An exposed protein surface that mixes hydrophobic side chains with bare backbone poses a double problem: a binder must cover the nonpolar groups while compensating any polar ones it strips of water. The site here, on an ester cyclase from unclassified Ignavibacteria, is such a surface, and the binder is a nanobody.

Target sequence: MSVQENLKIAKAFYDEFNNRNFANVQKLVDDNAELKLIPFNAKFTGKEGYLQLSQGWANAFPDGRCHVTNIAASEDGAVAEFAGRGTQTGTFMSPGGDIMPTGKRVDVPFCDVFKIKNGKIVSYNSYFDSATFMKQLGLIPEKV

Starting nanobody: EVQLVESGGGLVQAGGSLRLSCVASGIDFSSNIVAWYRQPPGNERDWVATIFGPSTYYADSVKGRFTVSRDNAKNTLYLQMNSLEPEDTATYYCWDPWRKIWGQGTLVTVSS

All structures and binding outcomes here are computed, with none measured in the laboratory. Residues are numbered sequentially along each chain, not by an antibody scheme. Each candidate carries one nanobody substitution and is compared with the parent, the best design so far.

## Candidate 1: Ser31Glu

For binding to the target, Ser31Glu in CDR1 is predicted to be inconsequential. Serine only grazes the target's Gly97 and Asp98. Glutamate forms a backbone-to-backbone hydrogen bond with Asp98, but bringing like charges together may offset that gain. Serine stays.

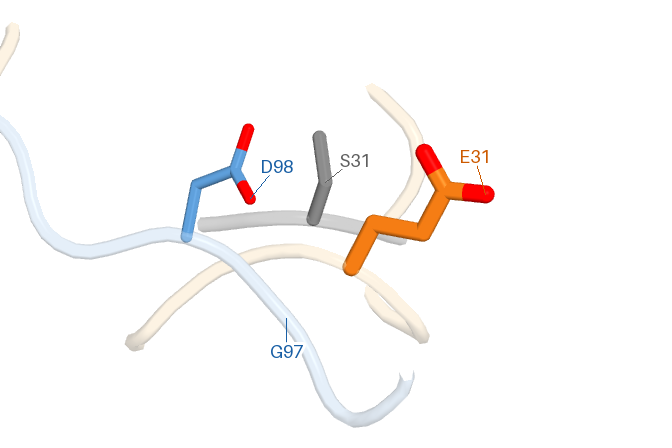
Ser31Glu beside the target's Gly97 and Asp98, with the old side chain gray, the new one orange and target residues blue. The close-ups each come from a single predicted structure, whose polar contacts are dashed; some don't hold up in repeat predictions, and the text doesn't count them.

## Candidate 2: Trp98Gln

Once Trp98Gln is made in CDR3, the predicted interaction is greatly strengthened. Tryptophan rests against the target's Met100. Glutamine keeps that contact and adds a hydrogen bond to the Met100 backbone, suggesting that a flexible amide suits this spot better than a bulky ring. This becomes the parent.

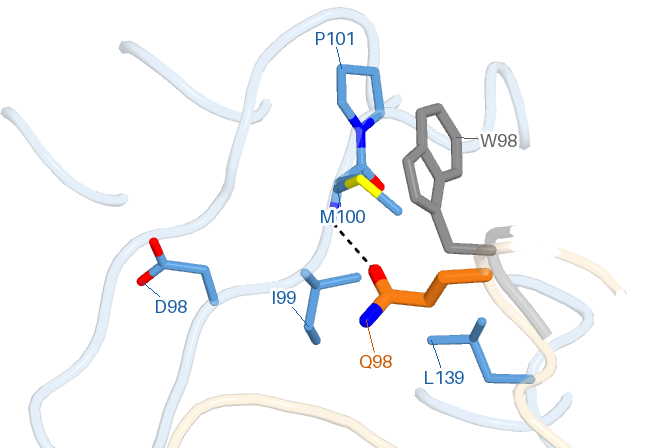
Trp98Gln near the target's Ile99, Met100 and Leu139.

## Candidate 3: Phe52Val

When Phe52Val is introduced in CDR2, the modelled complex is weaker. Phenylalanine spans the target's Phe40, Gly97, Ile99 and Met134, whereas valine reaches only the last two. The binder's Ile33 also loses Met134, although its Gln98 gains Leu139. Valine seems too small, and phenylalanine stays.

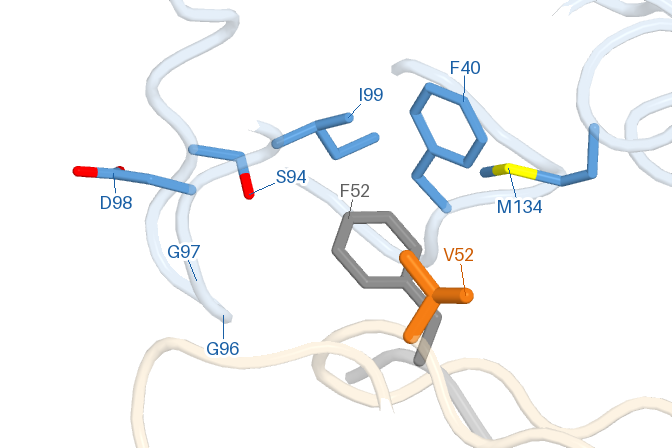
Phe52Val among the target's Phe40, Gly97, Ile99 and Met134.

## Candidate 4: Tyr57Asp

Tyr57Asp in CDR2 is predicted to be very harmful to binding. Tyrosine hydrogen-bonds to the target's Ser130 and lies against Ala131, Met134 and Ile140. With aspartate, no reliable pose emerges, so its contacts are unknown. A short, charged group presumably cannot replace a ring on this largely nonpolar patch. Tyrosine stays.

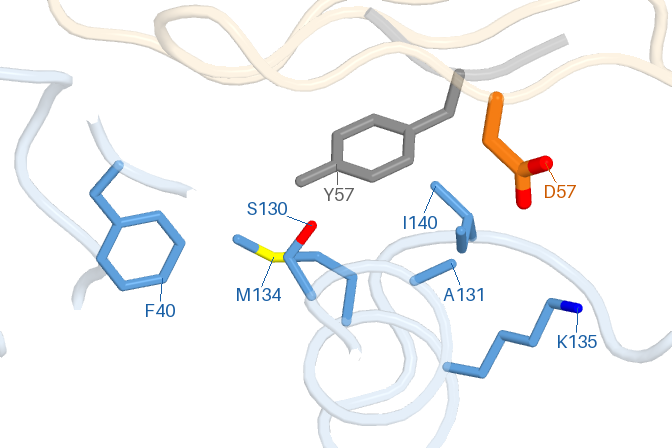
Tyr57Asp near the target's Ser130, Ala131, Met134 and Ile140.

## Candidate 5: Ser31Arg

With Ser31Arg in place, the computed interaction is strengthened. Where serine barely reached the target, arginine forms a salt bridge and a backbone-to-backbone hydrogen bond with Asp98, lies against Gly97, and hydrogen-bonds to the backbone of Ser94 and Pro95. Length and positive charge probably both help.

Nearby, the binder's Phe52 gains the target's Asp98 and its Gln98 gains Ile99 and Leu139, while its Ile33 loses Ile99. Arginine is carried forward.

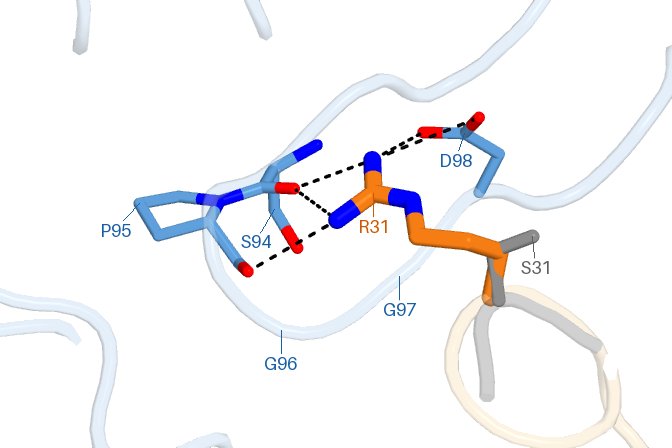
Ser31Arg beside the target's Ser94, Pro95, Gly97 and Asp98.

## Candidate 6: Ser30Ala

When Ser30Ala is introduced in CDR1, the predicted complex is essentially no different. Serine skims the target's Gly96 and Gly97, and alanine skims only Gly96. The hydroxyl appears to contribute little, and the parent stands.

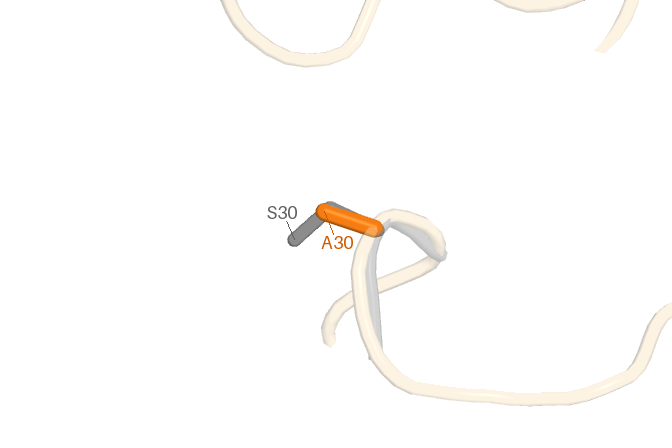
Ser30Ala, with no target residue close enough to be drawn.

## Candidate 7: Ser30Thr

For predicted binding, Ser30Thr is inconsequential. Threonine keeps a hydroxyl and adds a methyl group, yet retains only the glancing contact with the target's Gly96. The position seems too peripheral for small changes to matter, and serine stays.

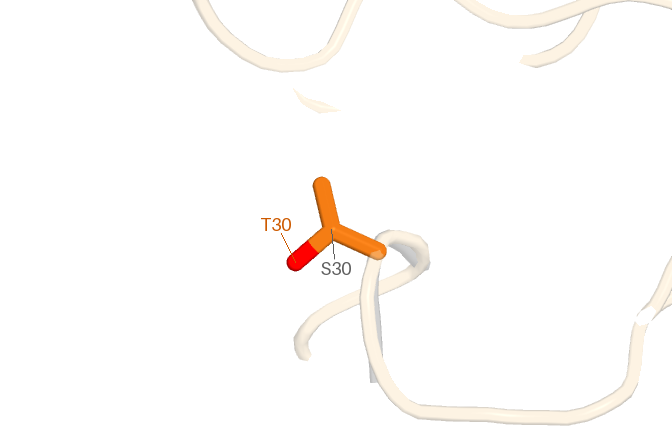
Ser30Thr, with no target residue near enough to be shown.

## Candidate 8: Pro54Gly

Once Pro54Gly is made in CDR2, the modelled interaction is strengthened. Proline presses against the target's Phe40 and Asn41, while glycine only brushes these and Pro39. Elsewhere, the binder's Ile33 regains Ile99. The local contacts do not explain the gain, though a freer backbone may let the loop settle better. Glycine enters the parent.

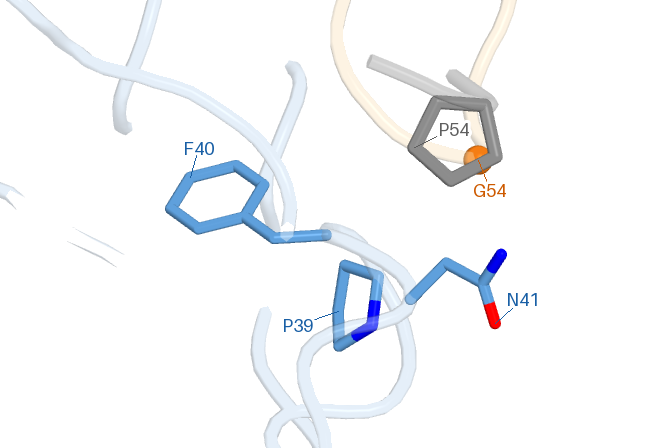
Pro54Gly beside the target's Pro39, Phe40 and Asn41.

## Candidate 9: Ile33Met

Ile33Met in CDR1 gives a weaker predicted complex. Isoleucine touches the target's Ile99, Met134 and Leu139. Methionine loses Ile99, and the binder's Gln98 loses Leu139. Both side chains are hydrophobic, so the branched shape probably matters. Isoleucine stays.

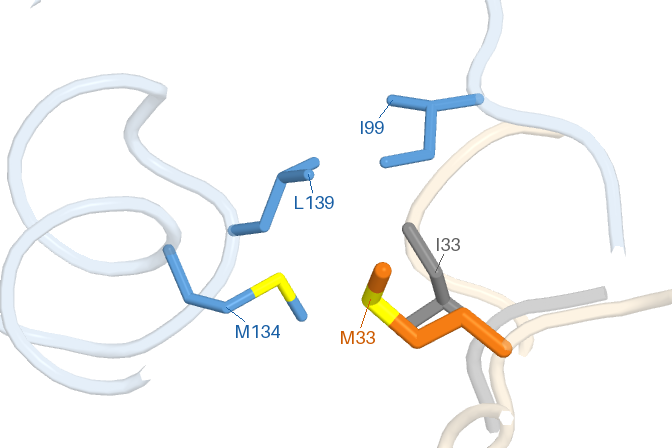
Ile33Met facing the target's Ile99, Met134 and Leu139.

## Candidate 10: Thr50Tyr

For binding to the target, Thr50Tyr in CDR2 is computed to be harmful. Threonine rests on the target's Ile140. Tyrosine extends to Leu139 and Pro141 and hydrogen-bonds to the Leu139 backbone. However, the binder's Ile33 and Gln98 both lose Ile99, and its Tyr57 loses Met134. The ring may gain its contacts by prying the neighbouring interface apart. Threonine stays.

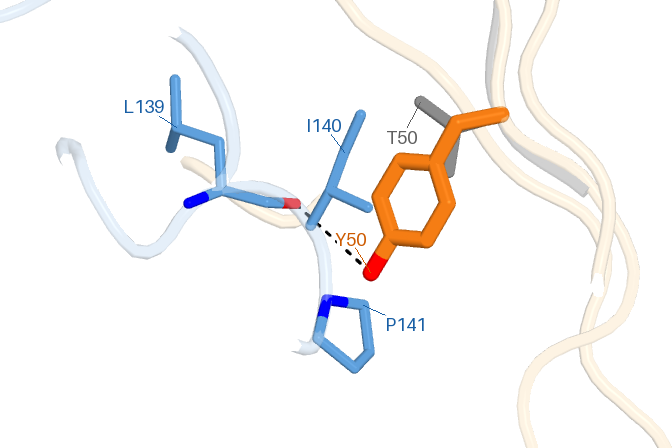
Thr50Tyr against the target's Leu139, Ile140 and Pro141.

## Candidate 11: Ile33Glu

Once Ile33Glu is made, the predicted interaction is undermined. Like methionine, glutamate keeps the target's Met134 and Leu139 but loses Ile99. Another unbranched side chain thus seems to fit less well, here with the likely added cost of a charge among nonpolar groups. The parent stands.

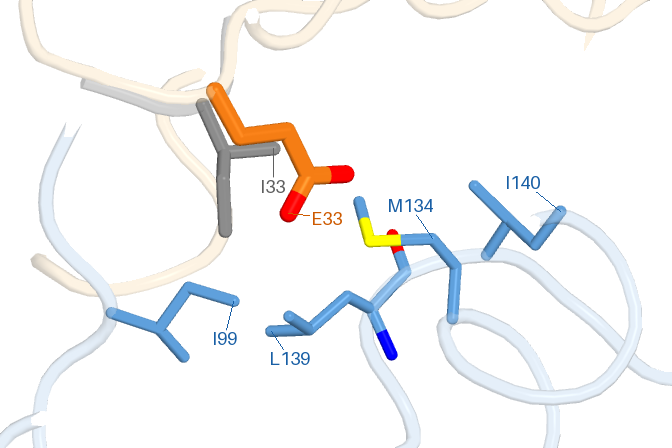
Ile33Glu near the target's Ile99, Met134 and Leu139.

## Candidate 12: Ser55Leu

When Ser55Leu is introduced in CDR2, the modelled complex is weaker. Serine hydrogen-bonds to the backbone of the target's Pro39. Leucine trades that bond for nonpolar contact with Pro39 and Phe40, and the binder's Phe52 loses Phe40. The exchange appears to cost more than it returns, so serine stays.

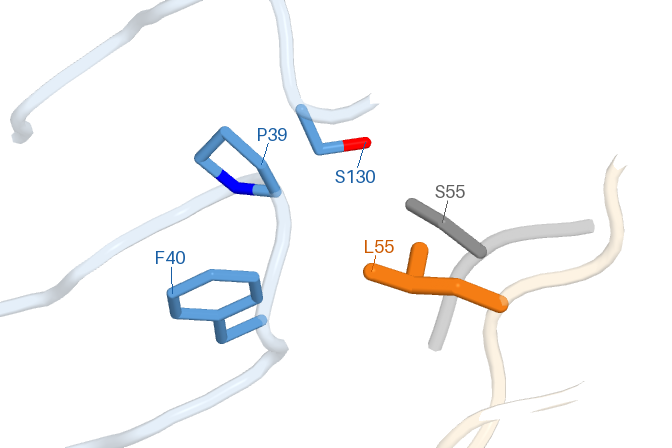
Ser55Leu beside the target's Pro39 and Phe40.

## Candidate 13: Phe52Asn

Phe52Asn is predicted to be severely harmful. The ring contacts the target's Phe40, Gly97, Asp98, Ile99 and Met134, but asparagine keeps only Met134. A new hydrogen bond from the binder's Gly54 backbone to the target's Asn41 does not compensate. Together with valine, this suggests that both size and hydrophobicity count. Phenylalanine stays.

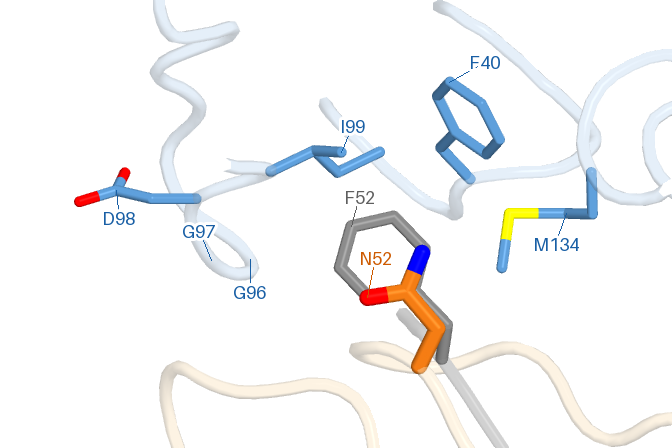
Phe52Asn among the target's Phe40, Gly97, Asp98, Ile99 and Met134.

## Candidate 14: Arg31Tyr

With Arg31Tyr, the computed interaction is undermined. Tyrosine preserves the backbone-to-backbone bond with the target's Asp98 but gives up the salt bridge, the Gly97 contact and the hydrogen bond to the Ser94 backbone. Bulk alone apparently cannot replace arginine, which stays.

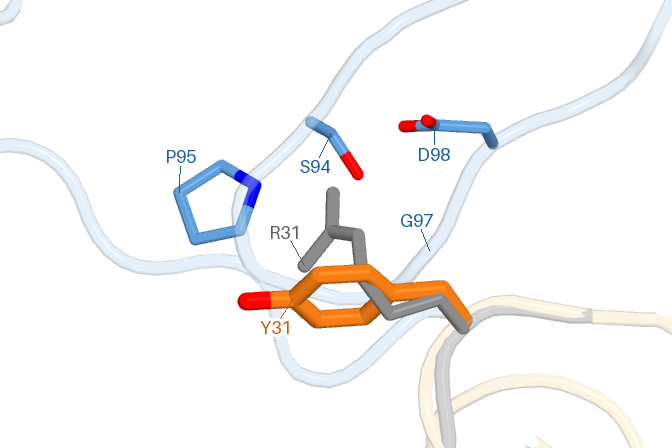
Arg31Tyr near the target's Ser94, Gly97 and Asp98.

## Candidate 15: Arg31Asn

When Arg31Asn is introduced, the predicted complex is weaker. Again only the backbone bond to the target's Asp98 survives, and the binder's Gln98 also loses Leu139. Glutamate, tyrosine and asparagine all make that bond, so arginine's advantage probably lies in its long, positive side chain. The parent stands.

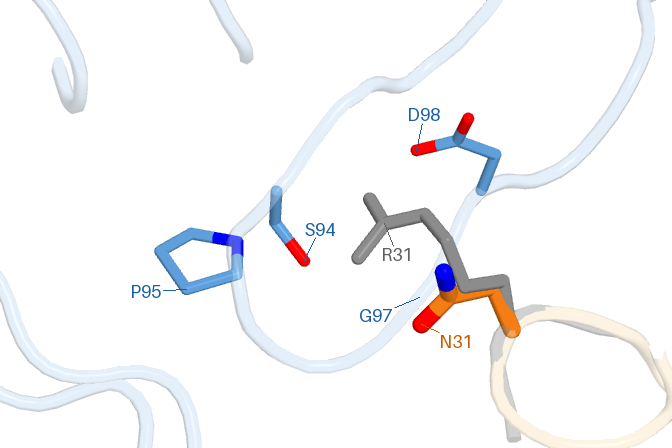
Arg31Asn near the target's Ser94, Gly97 and Asp98.

## What the site asks of a binder

The best design is candidate 8, which combines Ser31Arg, Pro54Gly and Trp98Gln. It has a confidently modelled interface and is predicted to bind far better than the starting nanobody.

Final nanobody: EVQLVESGGGLVQAGGSLRLSCVASGIDFSRNIVAWYRQPPGNERDWVATIFGGSTYYADSVKGRFTVSRDNAKNTLYLQMNSLEPEDTATYYCWDPQRKIWGQGTLVTVSS

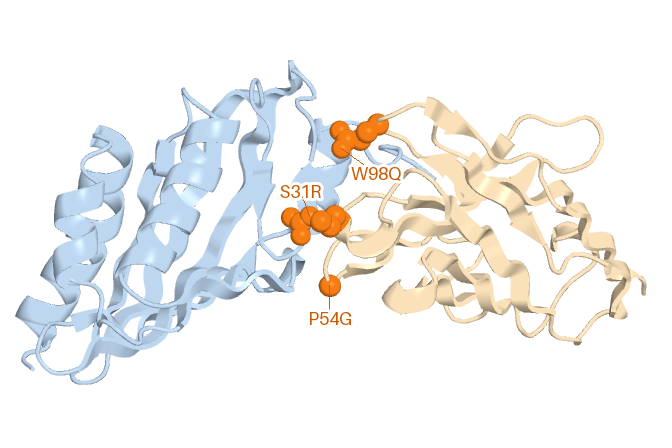
The final complex, with the target pale blue, the binder pale orange and side chains that differ from the start as orange spheres.

The predictions favor a hydrophobic core in which the binder's aromatic Phe52 and Tyr57 and branched Ile33 cover the target's Phe40, Ile99, Met134, Leu139 and Ile140. The binder's compact Thr50 and its framework Trp47, which was never varied, also rest on Ile140.

Around this core, they favor well-placed polar groups on the binder: Arg31 for the target's Asp98 and Ser94 backbone, Gln98 for the Met100 backbone, and Ser55 for the Pro39 backbone. Glycine is preferred to proline at binder position 54, while position 30 tolerates the small residues tried.

They disfavor smaller replacements for the aromatics at binder positions 52 and 57, negative charge at 33 or 57, an unbranched chain at 33, loss of arginine at 31, and bulk at 50 or 55, where new contacts come at the expense of existing ones.